User: How can a small helical binder grip a surface where exposed aromatic rings and prolines lie among charges of both signs? The target is a bacterial tRNA (guanosine(18)-2'-O)-methyltransferase, possibly just one domain of it.

Target sequence: MKQRSIKENIKIKGGLRKIKSDYKSDVFLVLDNIRSMYNVGAIFRSAEGARVRRVYLCGITPTPPREKIFKTSLGAVDFVDWEYRKNTVEAIEELKQSGVQIVALEQTNQSVNYKKANYKKPVAIVVGHELKGISSQVLELCDLSVEIPMFGRANSLNVSTSTTVVLYEVLDRLTN

Starting 74-residue minibinder: NRREELRREIAFLIEKIQADAGVIASALEPAALLAEDGDDDDDPNYDELLANYIARILARMRRYERRLIRVLAQ

Structure prediction before any mutation:
Amino acid sequence: MKQRSIKENIKIKGGLRKIKSDYKSDVFLVLDNIRSMYNVGAIFRSAEGARVRRVYLCGITPTPPREKIFKTSLGAVDFVDWEYRKNTVEAIEELKQSGVQIVALEQTNQSVNYKKANYKKPVAIVVGHELKGISSQVLELCDLSVEIPMFGRANSLNVSTSTTVVLYEVLDRLTN
Amino acid sequence: NRREELRREIAFLIEKIQADAGVIASALEPAALLAEDGDDDDDPNYDELLANYIARILARMRRYERRLIRVLAQ
Repeated sequence: MKQRSIKENIKIKGGLRKIKSDYKSDVFLVLDNIRSMYNVGAIFRSAEGARVRRVYLCGITPTPPREKIFKTSLGAVDFVDWEYRKNTVEAIEELKQSGVQIVALEQTNQSVNYKKANYKKPVAIVVGHELKGISSQVLELCDLSVEIPMFGRANSLNVSTSTTVVLYEVLDRLTN
Repeated sequence: NRREELRREIAFLIEKIQADAGVIASALEPAALLAEDGDDDDDPNYDELLANYIARILARMRRYERRLIRVLAQ
């Protein structure tokens, strides 16, 4: 087996773009007070890869344009629709009024394995502060919470890693 | 049919223009929302960074606009 070249990868994506050039998934992301610009940038890269419909940057979450966000997103910011919302609760309420299922990525007394949850399109995945998690007011508005099982000593994964894992599972479930 | 294809292309272009306008509005939110993270104010050329970012988005919006006008002229 051989590693594909950059030119070969561009040709493959060109074919996919011709077939699905305006594709956007039925998945939204809501960043509830994410603190780190590096995590925001990494999440943008994952959102671009998954063709997320919109990213909501809420509260204290840093926004473009920031050099650290540009560096970690590697240009993905320019190709992801995003908006800032000062109040996460208001953003969630608007999504719910539009018929969007709200899924919290958070370990709670009601959380279920992310692979066993019942996802319905359209869906928003809510992720929270690196230390504090998702605020209680936001959790109360969520339709369900999901967690990634942890088999080692660590209690959780980094928020950008967790987001990517759940995002691609949800994307797969909504397209199959 | 051609009418449905035209409608879809027009709707797509309008949606892209609206999304980019939303990004600009969000990027121009007051700086007071950034006071809690010390690193947010550490971009010493922030005004230039912001101007360049908005200029890129506006340029893309102009390309969508020109494409929309061509579609409508058909």

Reply: It has to cover the nonpolar patches while finding partners for polar groups that lose their water. Initially, the binder's first helix lies against target W82 and Y84, and its second against target P64, P65 and R66. All structures and binding outcomes here come from computation, not from experiment.

User: What does F12Y+K16L do?

Reply: In the first helix, binder F12 rests against target D22, and binder K16 sits near the like-charged target K24. The mutant is expected to reduce affinity, so the starting design remains the parent sequence. No reliable binding arrangement emerges, and neither substitution can be blamed individually.

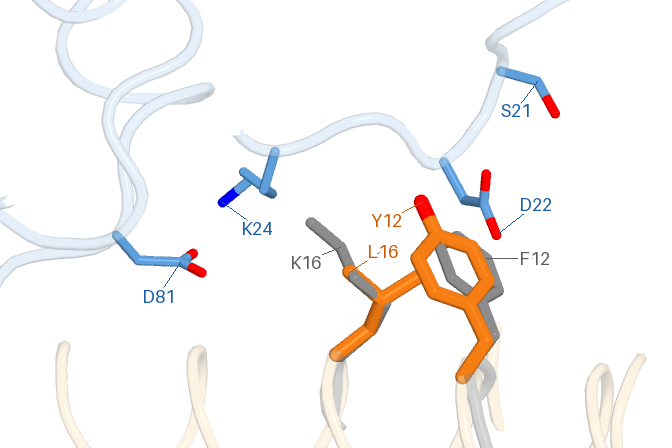
F12Y+K16L is overlaid on the earlier pose near target S21, D22, K24 and D81, with old side chains gray, new ones orange and target residues blue. Here and below, any dashes link polar atoms that lie close in one sampled model; a bond that most other predictions lack is treated as absent in the text.

User: And P30R?

Reply: Binder P30, in the first helix, has no consistent target contact. Replacing it brings a large predicted gain, and P30R enters the parent sequence. The arginine hydrogen-bonds to the backbone of target I60 and T61 and lies against T63 and Y84. Its reach and hydrogen-bond donors probably anchor it to this loop, and removing proline may also steady the helix.

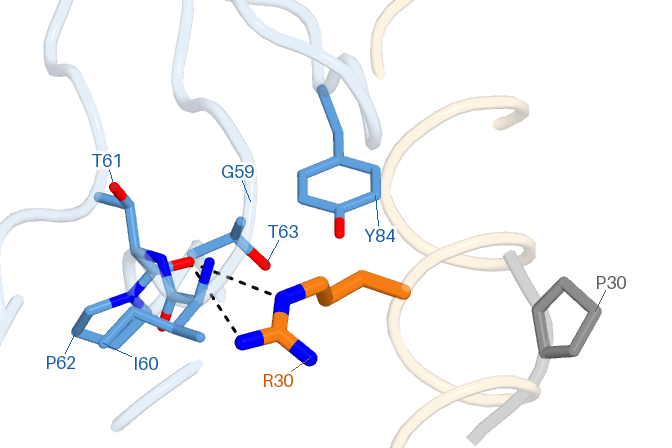
P30R is shown by target G59 through T63 and Y84, with the old binder overlaid on the new pose.

User: What about L34Y, a turn further along?

Reply: Binder L34 only grazes target R66. The modelled interaction gets much weaker, so leucine stays. The mutant cannot be placed with confidence, leaving no contacts to explain why.

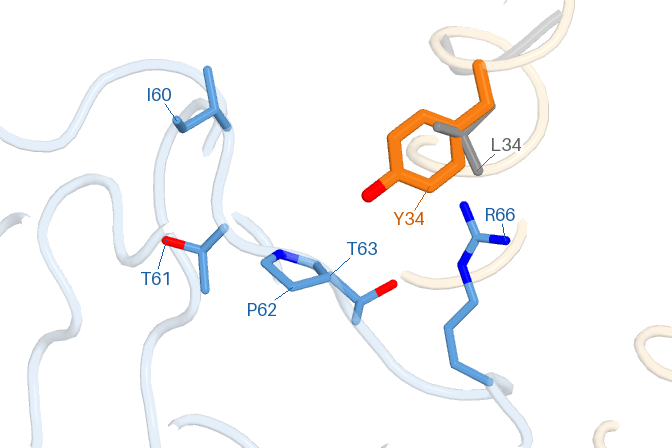
L34Y is overlaid on the earlier pose beside target I60 through T63 and R66.

User: How does Y64F fare?

Reply: Binder Y64, in the second helix, makes no lasting target contact. Predicted affinity is about the same, and the substitution is not adopted here. Phenylalanine finds no partner either, suggesting that the hydroxyl matters little, although binder A19 now touches target D81.

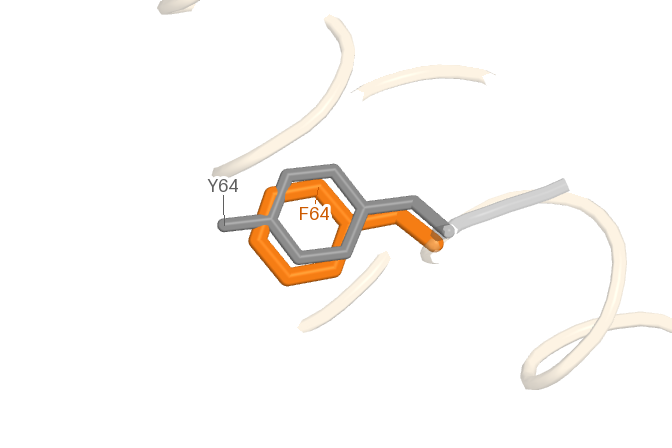
Y64F is shown with no target residue close enough to draw.

User: What happens with Y46D?

Reply: Binder Y46, also in the second helix, leans on target R66. This mutant comes out far behind in the prediction and is dropped. It has no dependable pose, but a plausible inference is that a short carboxylate cannot replace a broad ring against arginine, despite its complementary charge.

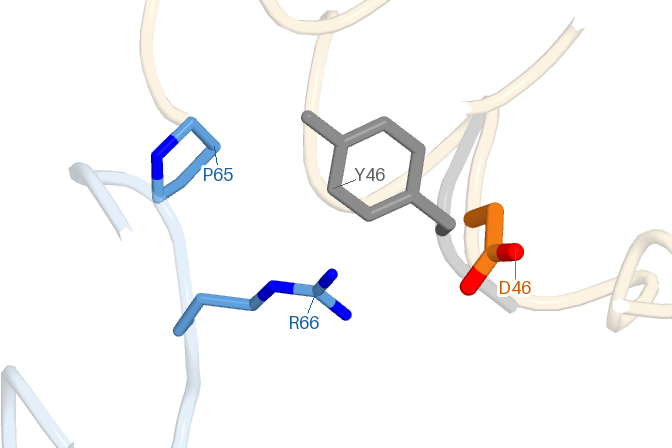
Y46D is overlaid on the earlier pose next to target P65 and R66.

User: And F12A+L49Q?

Reply: Binder F12 touches target D22, while L49 in the second helix nestles against target P65, R66 and E67. The result is a large predicted loss, so both original residues stay. No convincing complex forms in the model. Making a nonpolar contact polar could be costly, but so could removing the phenylalanine ring.

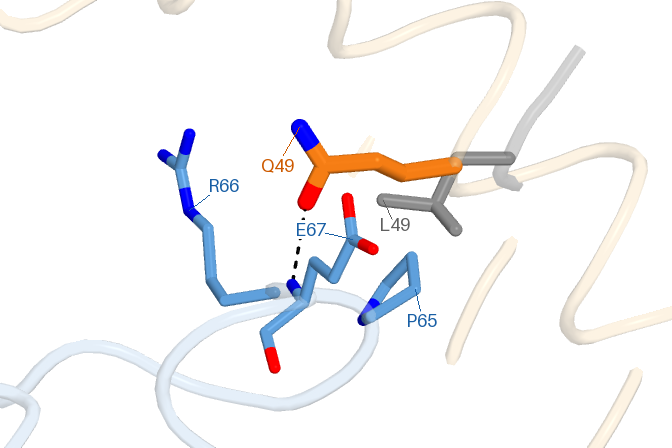
L49Q is shown with target P65, R66 and E67.

User: What does K16I do?

Reply: In the current parent sequence, binder K16 forms a salt bridge with target D81 while lying near target K24. The mutant is expected to be a weaker binder and is set aside. Isoleucine makes no steady contact, and contacts around target Y84 rearrange. Losing the salt bridge probably outweighs relieving the repulsion.

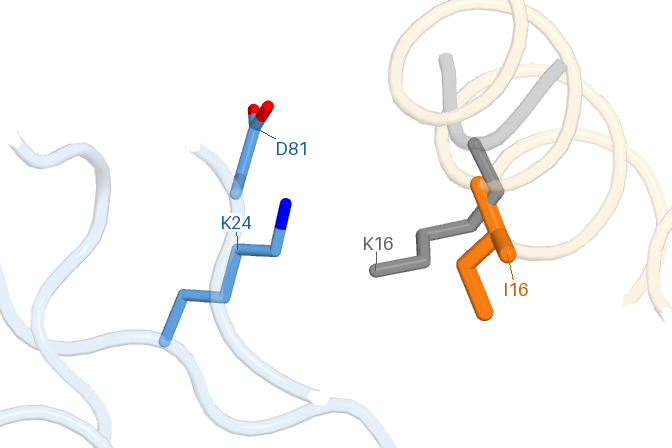
K16I is shown near target K24 and D81.

User: How about D42L+Y64F?

Reply: Binder D42, in the loop between the helices, brushes target M37 and R66, and binder Y64 has no regular partner. The pair is expected to enhance affinity, and both join the parent sequence. L42 only skims target R66, but binder D41 gains a backbone hydrogen bond to that arginine as binder D43 stops packing against it. Binder A19 again meets target D81.

Since Y64F alone changes little, D42L is the likelier cause. Removing one charge from this very acidic loop may let it settle differently.

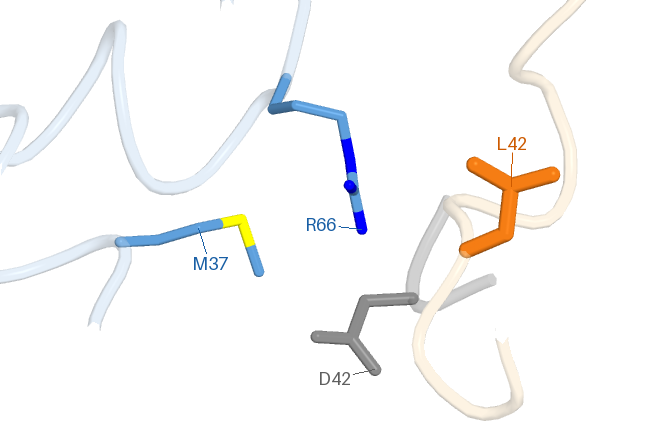
D42L is shown beside target M37 and R66.

User: What about V23M?

Reply: Binder V23, in the first helix, sits against target W82. The modelled interaction gets stronger, and V23M is carried forward. Methionine touches both target D81 and W82, though binder A27 loses its contact with W82. The longer, flexible side chain probably covers this patch more fully.

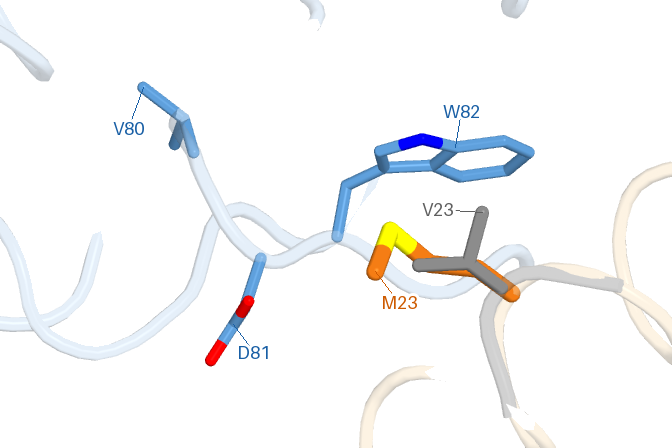
V23M is shown with target V80, D81 and W82.

User: And L34Y+D43E?

Reply: Binder L34 lightly touches target R66. Binder D43, in the loop, makes a salt bridge with that arginine and a hydrogen bond to the backbone of target E67. Together the substitutions are expected to reduce affinity sharply, and neither is kept. With no trustworthy pose, the cause is unclear.

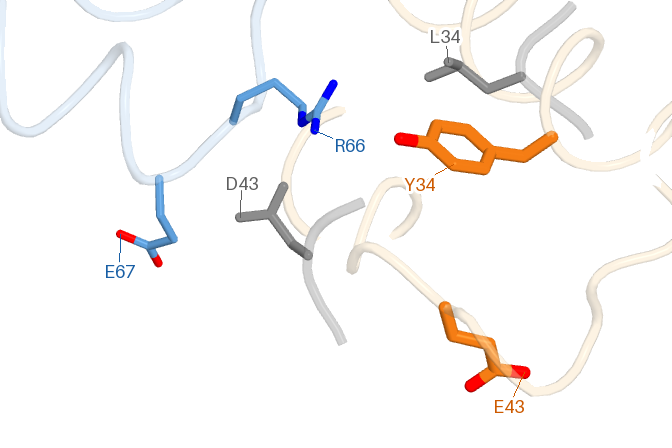
L34Y+D43E is overlaid on the earlier pose near target R66 and E67.

User: What does L34Y alone do in this parent sequence?

Reply: Binder L34 again starts with only a glancing contact to target R66. This time the prediction is about level, and leucine is retained. Tyrosine hydrogen-bonds to the backbone of target T63 and to R66, against which it also packs, so extra contacts need not bring a predicted gain. Its large predicted loss in the earlier parent sequence suggests dependence on context, which these contacts do not explain.

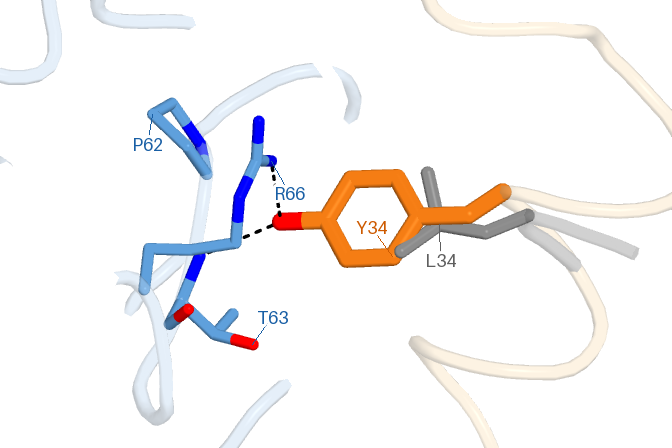
L34Y is shown with target P62, T63 and R66.

User: How does D20T+D43E fare?

Reply: Binder D20, in the first helix, lies near the like-charged target D81, while binder D43 holds target R66 and the E67 backbone. Predicted affinity hardly moves, so the parent sequence stands. T20 has no stable contact. E43 keeps both polar links and adds packing, but brings its charge near target E67, so one repulsion may be traded for another. D43E is thus tolerated here, and its large predicted loss with L34Y remains unexplained.

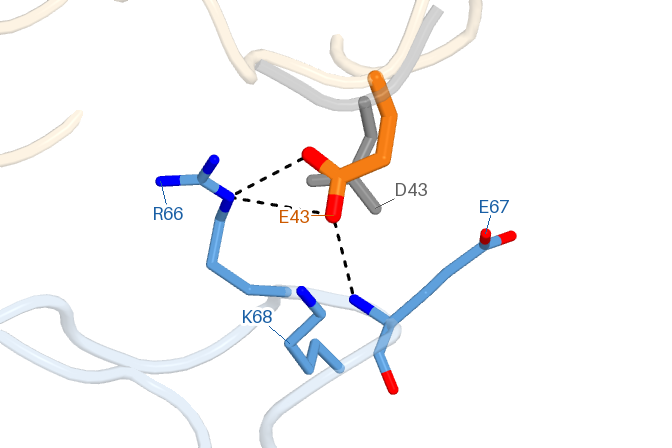
D43E is shown beside target R66, E67 and K68.

User: What happens with L42E?

Reply: Binder L42 just reaches target R66. The mutant comes out behind in the prediction and is not kept. Glutamate rests on target M37, but target R66 loses its salt bridge with binder D39 and its hydrogen bond with the backbone of binder D41. As with the original aspartate, an acid here may disturb how the neighbouring residues meet the arginine.

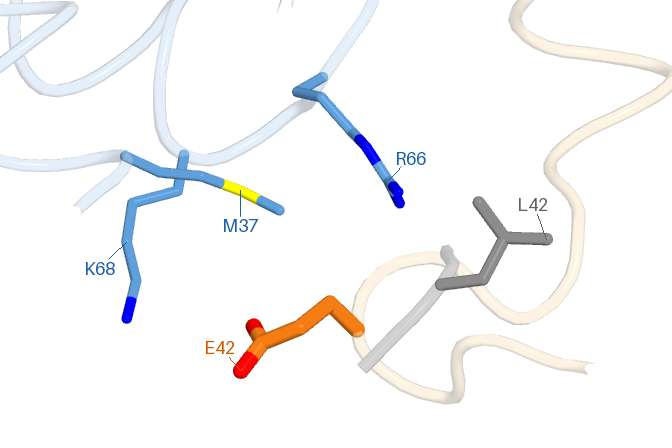
L42E is shown near target M37, R66 and K68.

User: And R30Q?

Reply: Binder R30 bonds to the backbone of target I60 and T61 and lies against T63 and Y84. The substitution gives a predicted loss, so arginine stays. Glutamine keeps only the T63 contact, probably because it is too short to span the rest. This suggests that P30R does more than remove a proline.

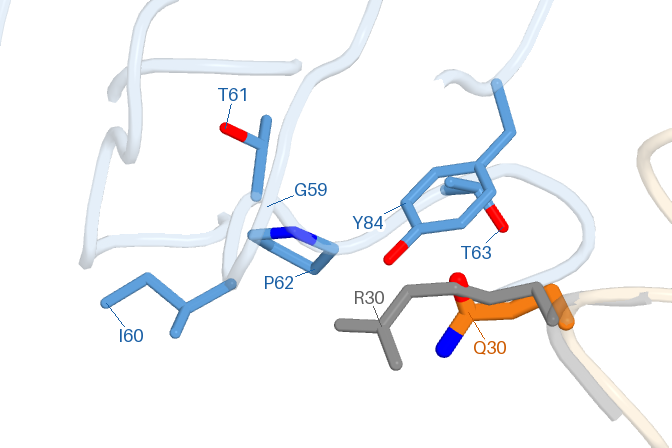
R30Q is shown with target G59 through T63 and Y84.

User: What about K16R?

Reply: Binder K16 pairs with target D81, close to target K24. The modelled interaction is essentially unchanged, and lysine remains. Arginine preserves the salt bridge and avoids K24, with small contact shifts elsewhere. Either positive side chain seems to serve.

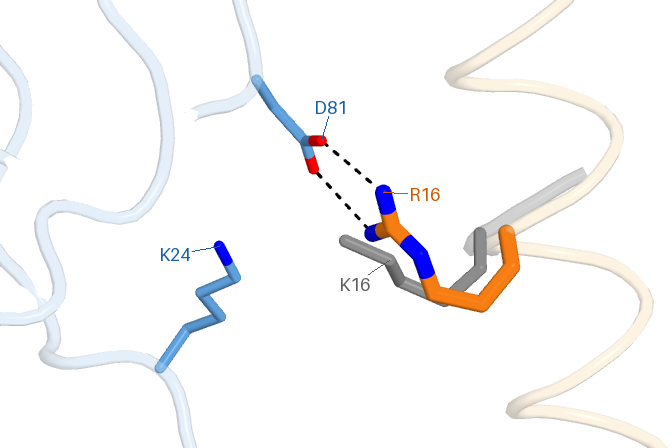
K16R is shown beside target K24 and D81.

User: Which design comes out best overall?

Reply: The one carrying V23M+P30R+D42L+Y64F. It is expected to be a much stronger binder than the start, and its interface is predicted with confidence.

Final sequence: NRREELRREIAFLIEKIQADAGMIASALERAALLAEDGDDDLDPNYDELLANYIARILARMRRFERRLIRVLAQ

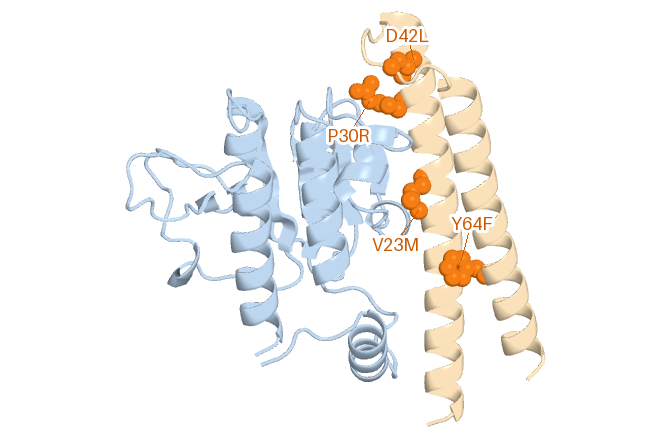
The whole final complex is shown with the target pale blue, the binder pale orange and side chains that differ from the start as orange spheres.

User: So what does this target want from a binder?

Reply: On the binder's first helix, the predictions favor arginine at 30 to reach the backbone of target I60 and T61, methionine at 23 over target D81 and W82, and a positive charge at 16 for target D81. In the loop, they favor leucine over an acid at 42, with binder D39, D41 and D43 engaging target R66 through K68.

On the second helix, they favor keeping aromatic Y46 against target R66 and, less certainly, nonpolar L49 against target P65 through E67. Binder Y53 also meets target P64, P65 and W82, and binder E15 and R56 form salt bridges with target R53 and D78 respectively, though no mutant tests these.

The predictions argue against a nonpolar residue at binder position 16, the shorter glutamine at 30, an acid at 42 and aspartate at 46. Tyrosine at 34 is also best avoided, since it is neutral at best and otherwise accompanies a large predicted loss.